The target is a cupin domain-containing protein from Actinomycetes.

Target sequence: MCGTTASWIPLAEEGKWERVVTAVRVKDTDRIKQNIDAYQGINENTVATRQICMLVTICGPGLDGATTTHYHLDHETALYCTEGKAVMFWGDELEVMLEVEAGDFVYIPPFTPHKTFSRSRTEGATFVVARTDPLEQERVVTTPELDDGRCESRIAWID

Starting minibinder sequence: GLEADRRQVRALVRELATTEAGKSVDGMHEATFRHVDDDALASKVERLLGRALLANGGLSRAVLEEARPELDAIIRRHAAR

All structures and effects on binding described here are computed predictions, not measurements.

## Mutant 1: K44R/R51P

K44R/R51P scores below the starting design, which remains the running best. In the binder's third helix, Lys44 only grazes target Glu93, whereas Arg51 forms a salt bridge with target Asp92 and a hydrogen bond to the backbone of target Phe111. The mutant cannot be placed reliably on the target. Proline can make neither bond and tends to break helices, so it is the likelier culprit, although the pair is tested together.

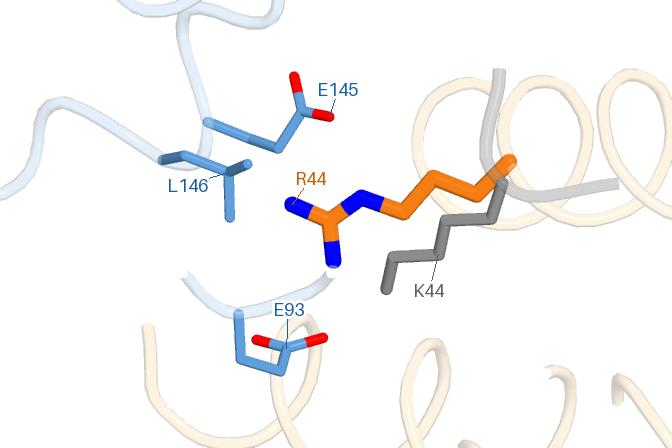
K44R overlaid on the earlier pose, with the old side chain in gray, the new one in orange, and target Glu93, Glu145 and Leu146 in blue. Only one of the repeated predictions is pictured each time, with dashes for its possible hydrogen bonds; the discussion ignores those that don't recur across predictions.

## Mutant 2: L2F/L54I

The L2F/L54I pair is predicted to be tolerated, but brings no gain and is not kept. Binder Leu54 rests against target Pro110 and Phe111; in a shifted pose, the branched Ile54 only skims target Asp74 and Phe111. Binder position 2, previously without a stable partner, now brushes Asp74. The lighter packing at position 54 has no evident net cost in this combination.

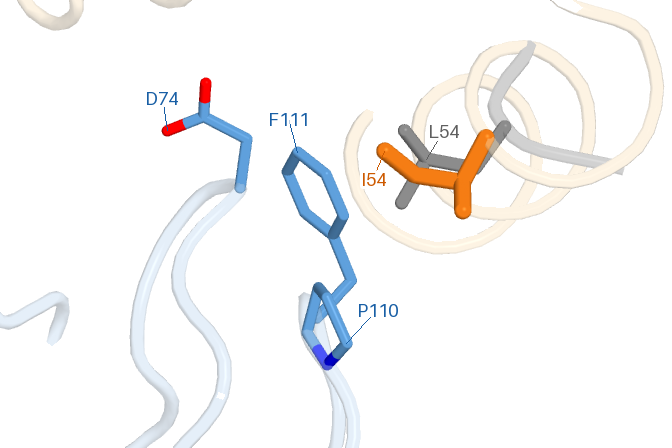
L54I beside target Asp74, Pro110 and Phe111.

## Mutant 3: R51I

On its own, R51I is expected to reduce affinity, and it is dropped. Isoleucine fits a helix far better than proline does, yet again no dependable binding mode emerges. This suggests that the arginine side chain itself matters, since its charged tip can engage both target Asp92 and the backbone of target Phe111.

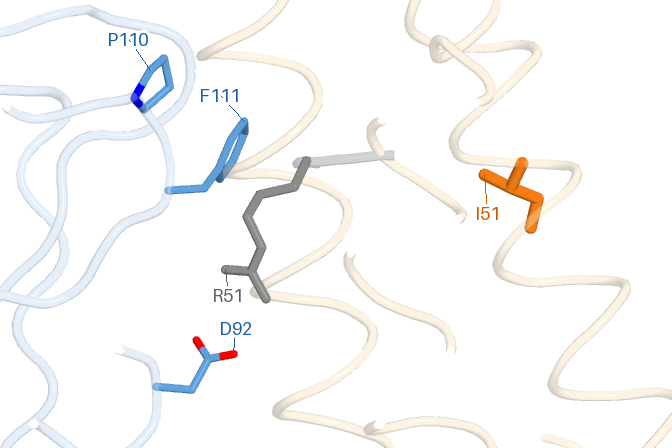
R51I superimposed on the earlier pose, with target Asp92, Pro110 and Phe111.

## Mutant 4: L2N/R47N

The calculation disfavors L2N/R47N, so the running best stands. Binder Arg47 does two jobs, lying against target Tyr71, Phe111 and Pro113 while pairing its charge with target Asp92. Asparagine is short and neutral, and the mutant's placement is uncertain. Because binder Leu2 has no lasting contact, the loss probably comes from position 47.

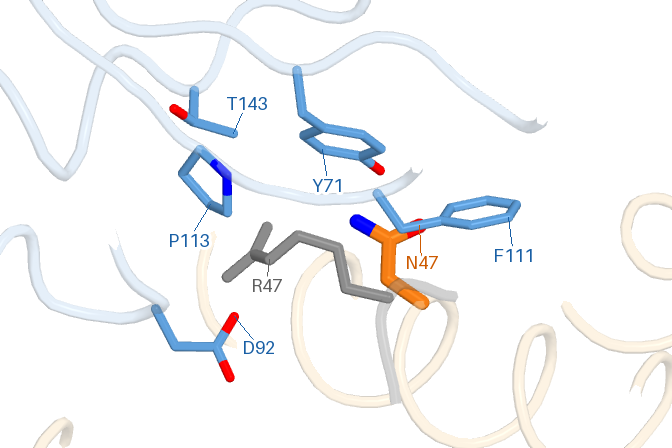
R47N overlaid on the earlier pose, among target Tyr71, Asp92, Phe111 and Pro113.

## Mutant 5: A40V/R47T

A40V/R47T is predicted to be damaging and is set aside. Binder Ala40 sits against target Glu145, where valine would add bulk, and threonine has neither the reach nor the charge of binder Arg47. Both newcomers also branch close to the backbone, which helices accommodate poorly. With no convincing complex to inspect, these possible causes cannot be separated.

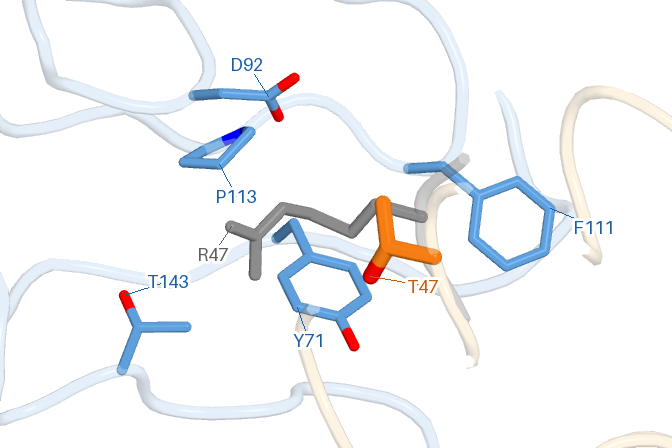
R47T mapped onto the earlier pose, near target Tyr71, Asp92, Phe111 and Pro113.

## Mutant 6: R47Q

The single replacement R47Q scores below the running best and is not retained. Glutamine is longer than asparagine or threonine and is comfortable in a helix, but it too leaves the binder without a well-defined position. The inference is that this site needs more than polarity: arginine offers a long surface for the target's aromatic rings and a positive charge for its Asp92.

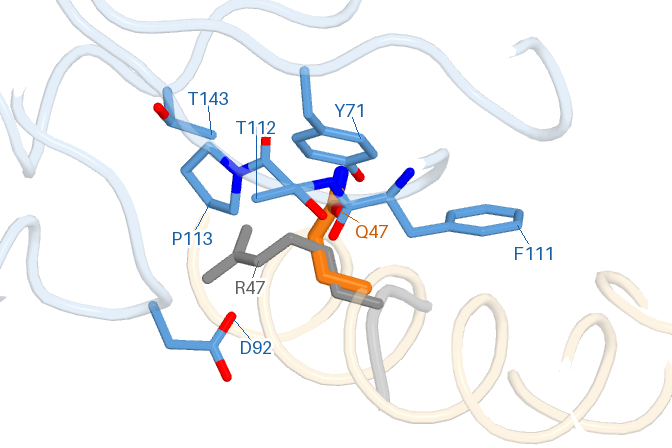
R47Q laid over the earlier pose, with target Tyr71, Asp92, Phe111 and Pro113.

## Mutant 7: K23N

K23N is expected to leave affinity essentially unchanged. Binder position 23 lies in a loop, and neither lysine nor asparagine keeps in touch with the target, so there is apparently little to lose or gain. The starting design continues as the running best.

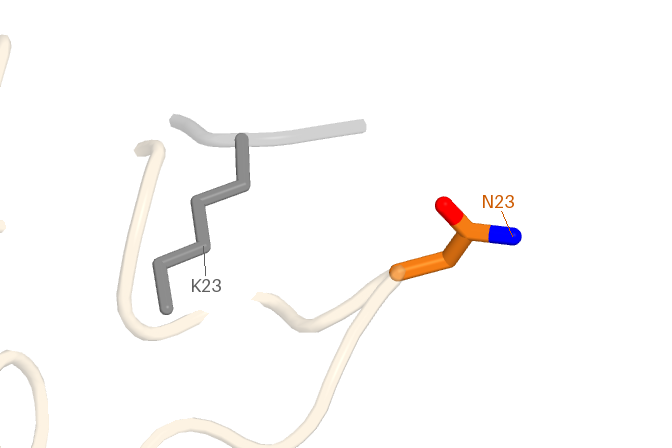
K23N with the old binder overlaid on the new pose and no target residue close enough to draw.

## Mutant 8: G50F/L54M

G50F/L54M is disfavored by the calculation and goes no further. Binder Gly50 lies at the edge of target Phe111, while binder Leu54, a helical turn away, covers that ring and target Pro110. The mutant has no trustworthy docked arrangement. A phenyl ring may crowd the space that glycine leaves open, or flexible methionine may fit less snugly than leucine.

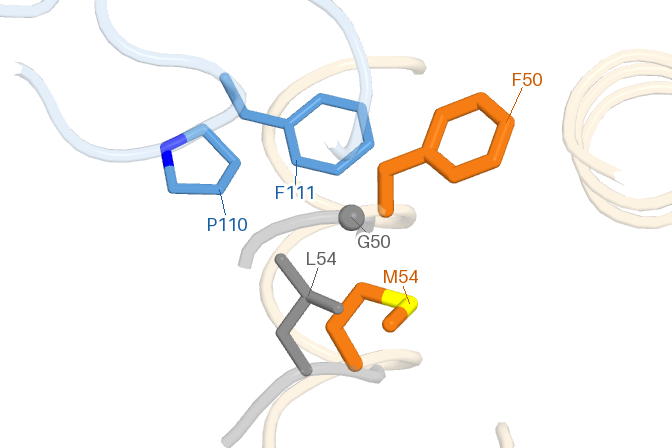
G50F/L54M superimposed on the earlier pose, facing target Pro110 and Phe111.

## Mutant 9: D5Y/K44R

D5Y/K44R is expected to enhance affinity and becomes the running best. Asp5, in the binder's first helix, has no regular partner, but Tyr5 leans on target Phe111 as the pose shifts. Binder position 44 trades lysine's glancing contact with target Glu93 for arginine's packing and salt bridge with target Asp92.

Both replacements build on target residues already in use, and either could supply the gain. The presence of K44R here also supports the idea that proline is the problem in mutant 1.

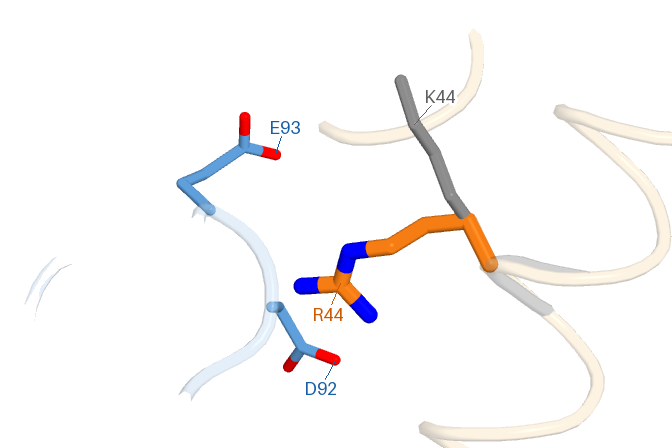
K44R next to target Asp92 and Glu93.

## Mutant 10: S43W/R44N

S43W/R44N scores far below the new running best and is discarded. Binder Ser43 hydrogen-bonds to target Tyr71, and binder Arg44 pairs with target Asp92; with both replaced, the prediction settles on no clear complex. Tryptophan may be too large for the serine's place, and asparagine cannot sustain a salt bridge.

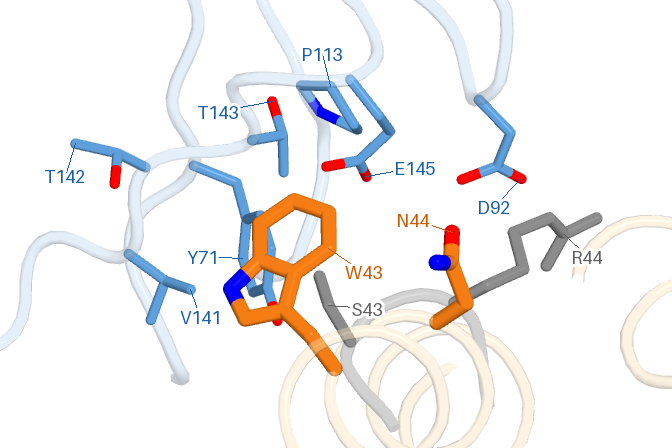
S43W/R44N overlaid on the earlier pose, with target residues including Tyr71, Asp92, Pro113 and Glu145.

## Mutant 11: R81Q

R81Q is predicted to be neutral and is not carried forward. Neither side chain at the binder's C-terminus engages the target consistently. Elsewhere, binder Glu46 picks up packing against target Tyr71, a reminder that an extra contact in a model need not improve the design.

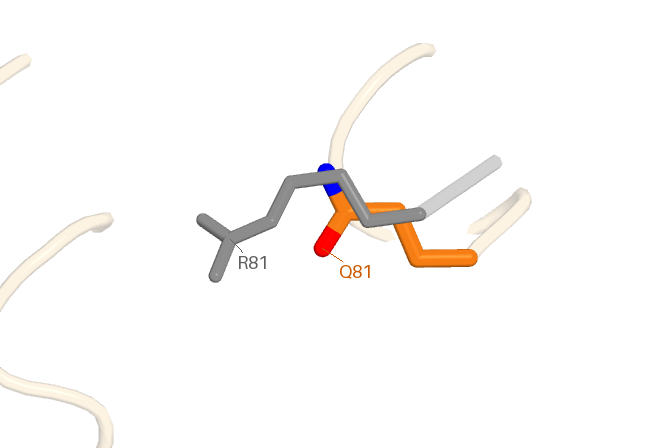
R81Q, with no target residue near enough to show.

## Mutant 12: Y5M/A40H

The calculation strongly disfavors Y5M/A40H, leaving the running best in place. Methionine removes the ring that binder Tyr5 sets against target Phe111, and histidine puts a much larger group where binder Ala40 meets target Glu145. No reliable pose results. Both mutants that enlarge position 40 fare badly, which hints at limited room, but each carries a second replacement.

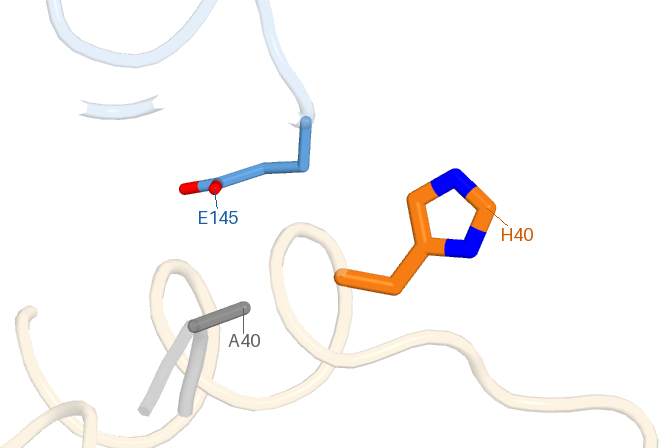
A40H mapped onto the earlier pose, beside target Glu145.

## Mutant 13: E46Q/L54K

E46Q/L54K is expected to reduce affinity sharply and is rejected. Binder Glu46 hydrogen-bonds to target Tyr71 and lies against target Phe111, roles that glutamine could in principle preserve. Lysine at binder position 54 is the more drastic change, bringing a charge to the nonpolar surface of target Pro110 and Phe111. That mismatch is plausible, though the mutant's geometry is too uncertain to confirm it.

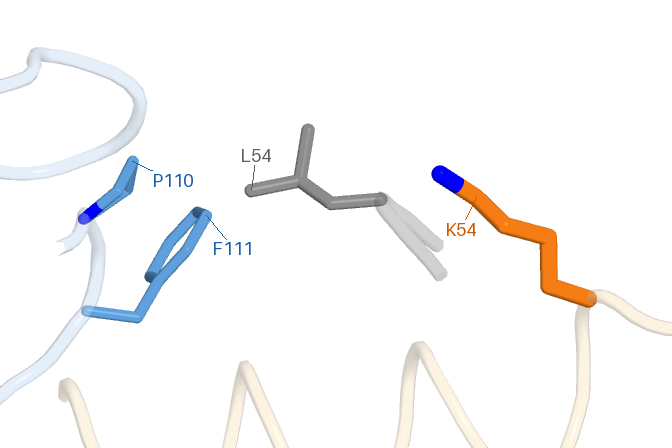
L54K laid over the earlier pose, near target Pro110 and Phe111.

## Mutant 14: R10A/E46H

R10A/E46H scores far above the running best and takes its place. Binder His46 keeps glutamate's hydrogen bond to target Tyr71 and its contact with target Phe111, and also packs against the tyrosine. A ring that can hydrogen-bond seems well suited to this aromatic patch. Binder position 10 has no persistent contact before or after, although an indirect contribution from R10A cannot be excluded.

The pose also shifts, bringing in the binder's second helix: Val25 meets target Asp74, Asp26 forms a salt bridge with target Arg139, and Met28 rests on Phe111. In exchange, this model loses the packing of binder Leu2 on target Leu73, that of binder Arg47 on Phe111, and the hydrogen bond from binder Ser43 to Tyr71. The gain may reflect the whole rearrangement.

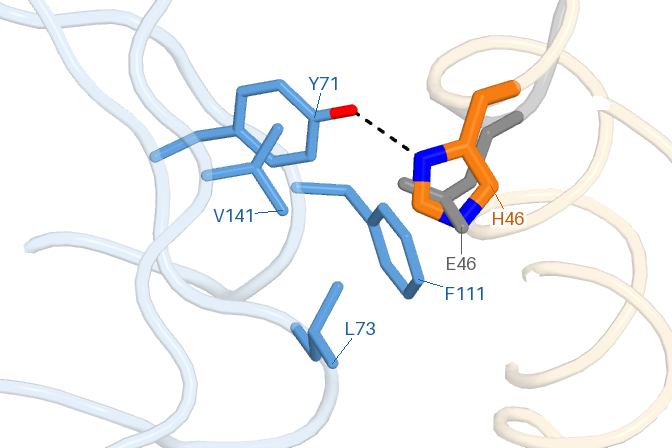
E46H among target Tyr71, Leu73, Phe111 and Val141.

## Mutant 15: G58P

G58P is predicted to be advantageous and joins the running best. This binder loop position makes no sustained contact as either glycine or proline, so the contacts do not explain the result. Proline restricts backbone motion and might steady the loop that follows the third helix.

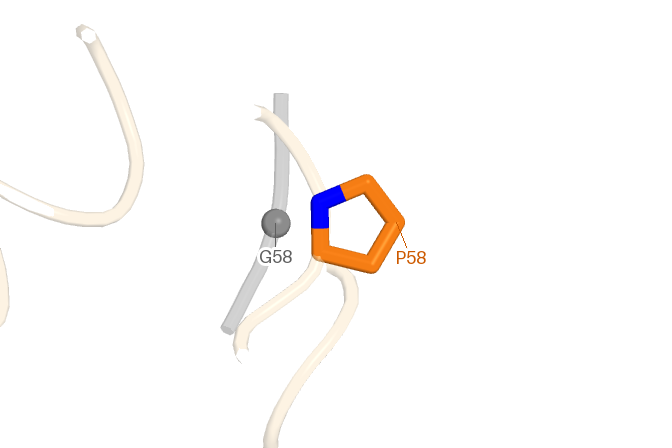
G58P, with no target residue within drawing range.

## Mutant 16: G50L/R51K

A large drop in affinity is expected for G50L/R51K, which is not adopted. Lysine retains the charge of binder Arg51 but lacks the broad, forked tip that can serve target Asp92 and the Phe111 backbone together. Leucine adds bulk where binder Gly50 just reaches Phe111. The binder's placement becomes doubtful, and either replacement could be responsible, in line with the earlier mutants at both positions.

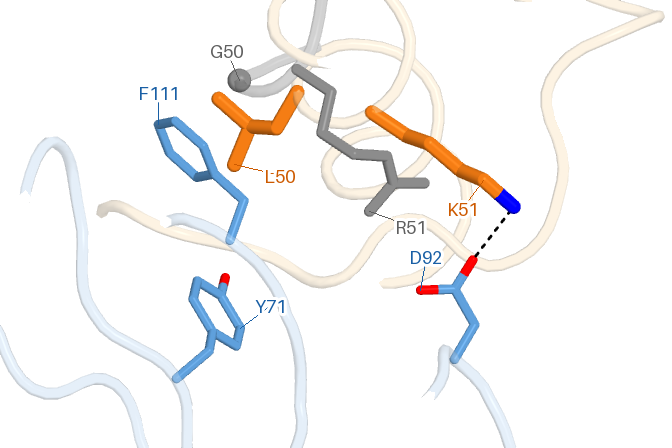
G50L/R51K with target Tyr71, Asp92 and Phe111.

## Mutant 17: A4E/R76E

A4E/R76E is favored by the calculation, and both replacements are carried forward. The positions lie in the binder's first and fourth helices, and neither holds a contact with the target before or after. Direct interactions therefore offer no explanation; an effect of the more negative overall charge, or one on helix stability, is only conjecture.

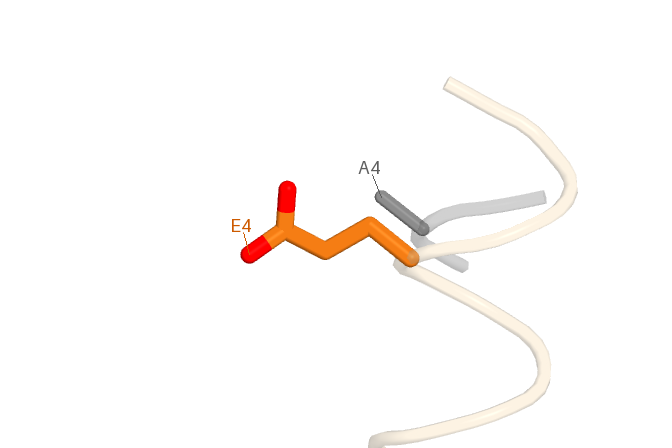
A4E, with no target residue close enough to appear.

## Mutant 18: R47Y/L54E

R47Y/L54E is predicted to be severely damaging, so the running best is unchanged. In that design, binder Arg47 again touches target Phe111 as well as Tyr71, Pro113 and Asp92, and binder Leu54 lies against target Asp74, Pro110 and Phe111. The mutant yields no credible bound structure. Tyrosine cannot replace the salt bridge to Asp92, while glutamate would bring a negative charge to a nonpolar patch bordered by an aspartate.

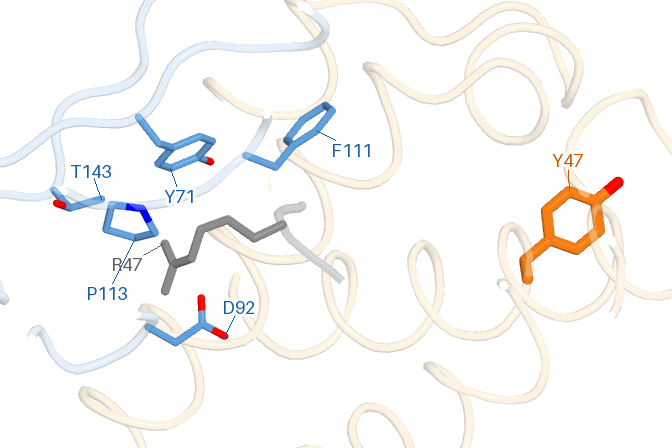
R47Y superimposed on the earlier pose, among target Tyr71, Asp92, Phe111 and Pro113.

## Mutant 19: R44Y/H46F

R44Y/H46F scores far below the running best and is not kept. Binder Tyr44 gives up the salt bridge to target Asp92, instead hydrogen-bonding to target Glu93 and packing against it and Glu145. Binder Phe46 lies against target Tyr71, Leu73 and Phe111 but cannot make histidine's hydrogen bond.

Binder Arg47 gains a salt bridge to Glu145, while binder Val25 loses its contact with Leu73, Met28 its contact with Phe111, and Ser43 its backbone hydrogen bond to Tyr71. The new interactions apparently fail to make up for those lost, though neither replacement can be blamed alone.

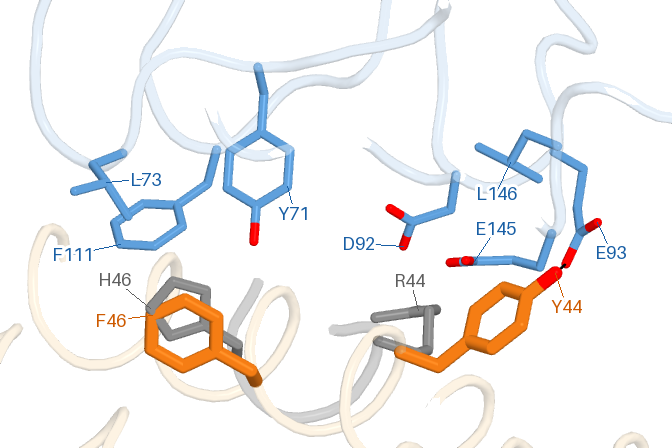
R44Y/H46F with target residues including Tyr71, Leu73, Asp92, Glu93, Phe111 and Glu145.

## The final design and what the target favors

The overall best is mutant 17, which carries A4E/D5Y/R10A/K44R/E46H/G58P/R76E. It scores far above the starting design, and its interface is predicted with confidence.

Final sequence: GLEEYRRQVAALVRELATTEAGKSVDGMHEATFRHVDDDALASRVHRLLGRALLANGPLSRAVLEEARPELDAIIERHAAR

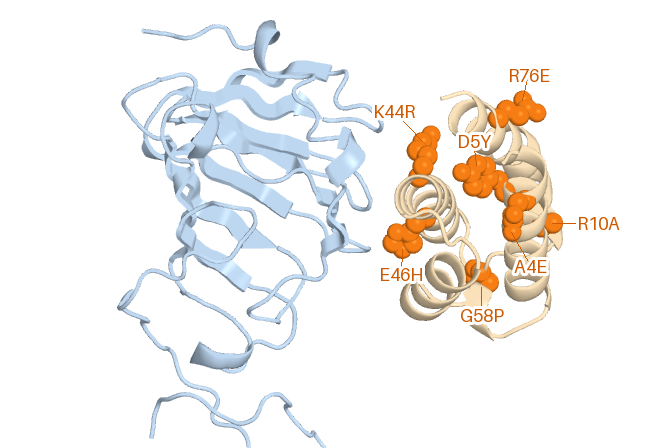
The final complex, with the target in pale blue, the binder in pale orange and the side chains that differ from the start as orange spheres.

The predictions favor a binder whose third helix covers the target's Tyr71, Pro110, Phe111 and Pro113 while presenting arginines to its Asp92. Binder Arg47 and Arg51 have the firmest support, since replacing either alone is disfavored. Arginine at 44, a hydrogen-bonding ring such as histidine at 46, and a nonpolar side chain such as leucine at 54 complete this core, though their evidence comes from paired replacements.

Around the core, the modelled interface keeps small binder residues: Ala40 against target Glu145, Ser43 bonded to target Tyr71 and Glu145, and glycine at 50. The second helix adds nonpolar packing through Val25 and Met28, and an acidic partner, Asp26, for target Arg139. Away from the interface, the calculation favors binder Pro58 and the Glu4/Glu76 pair. Binder Tyr5 is retained but is not among the final contacts.

The predictions argue against removing the arginines around target Asp92, putting proline in the binding helix, or charging binder position 54. More tentatively, they discourage bulk at binder positions 40, 43 and 50, and a ring at 46 that cannot hydrogen-bond.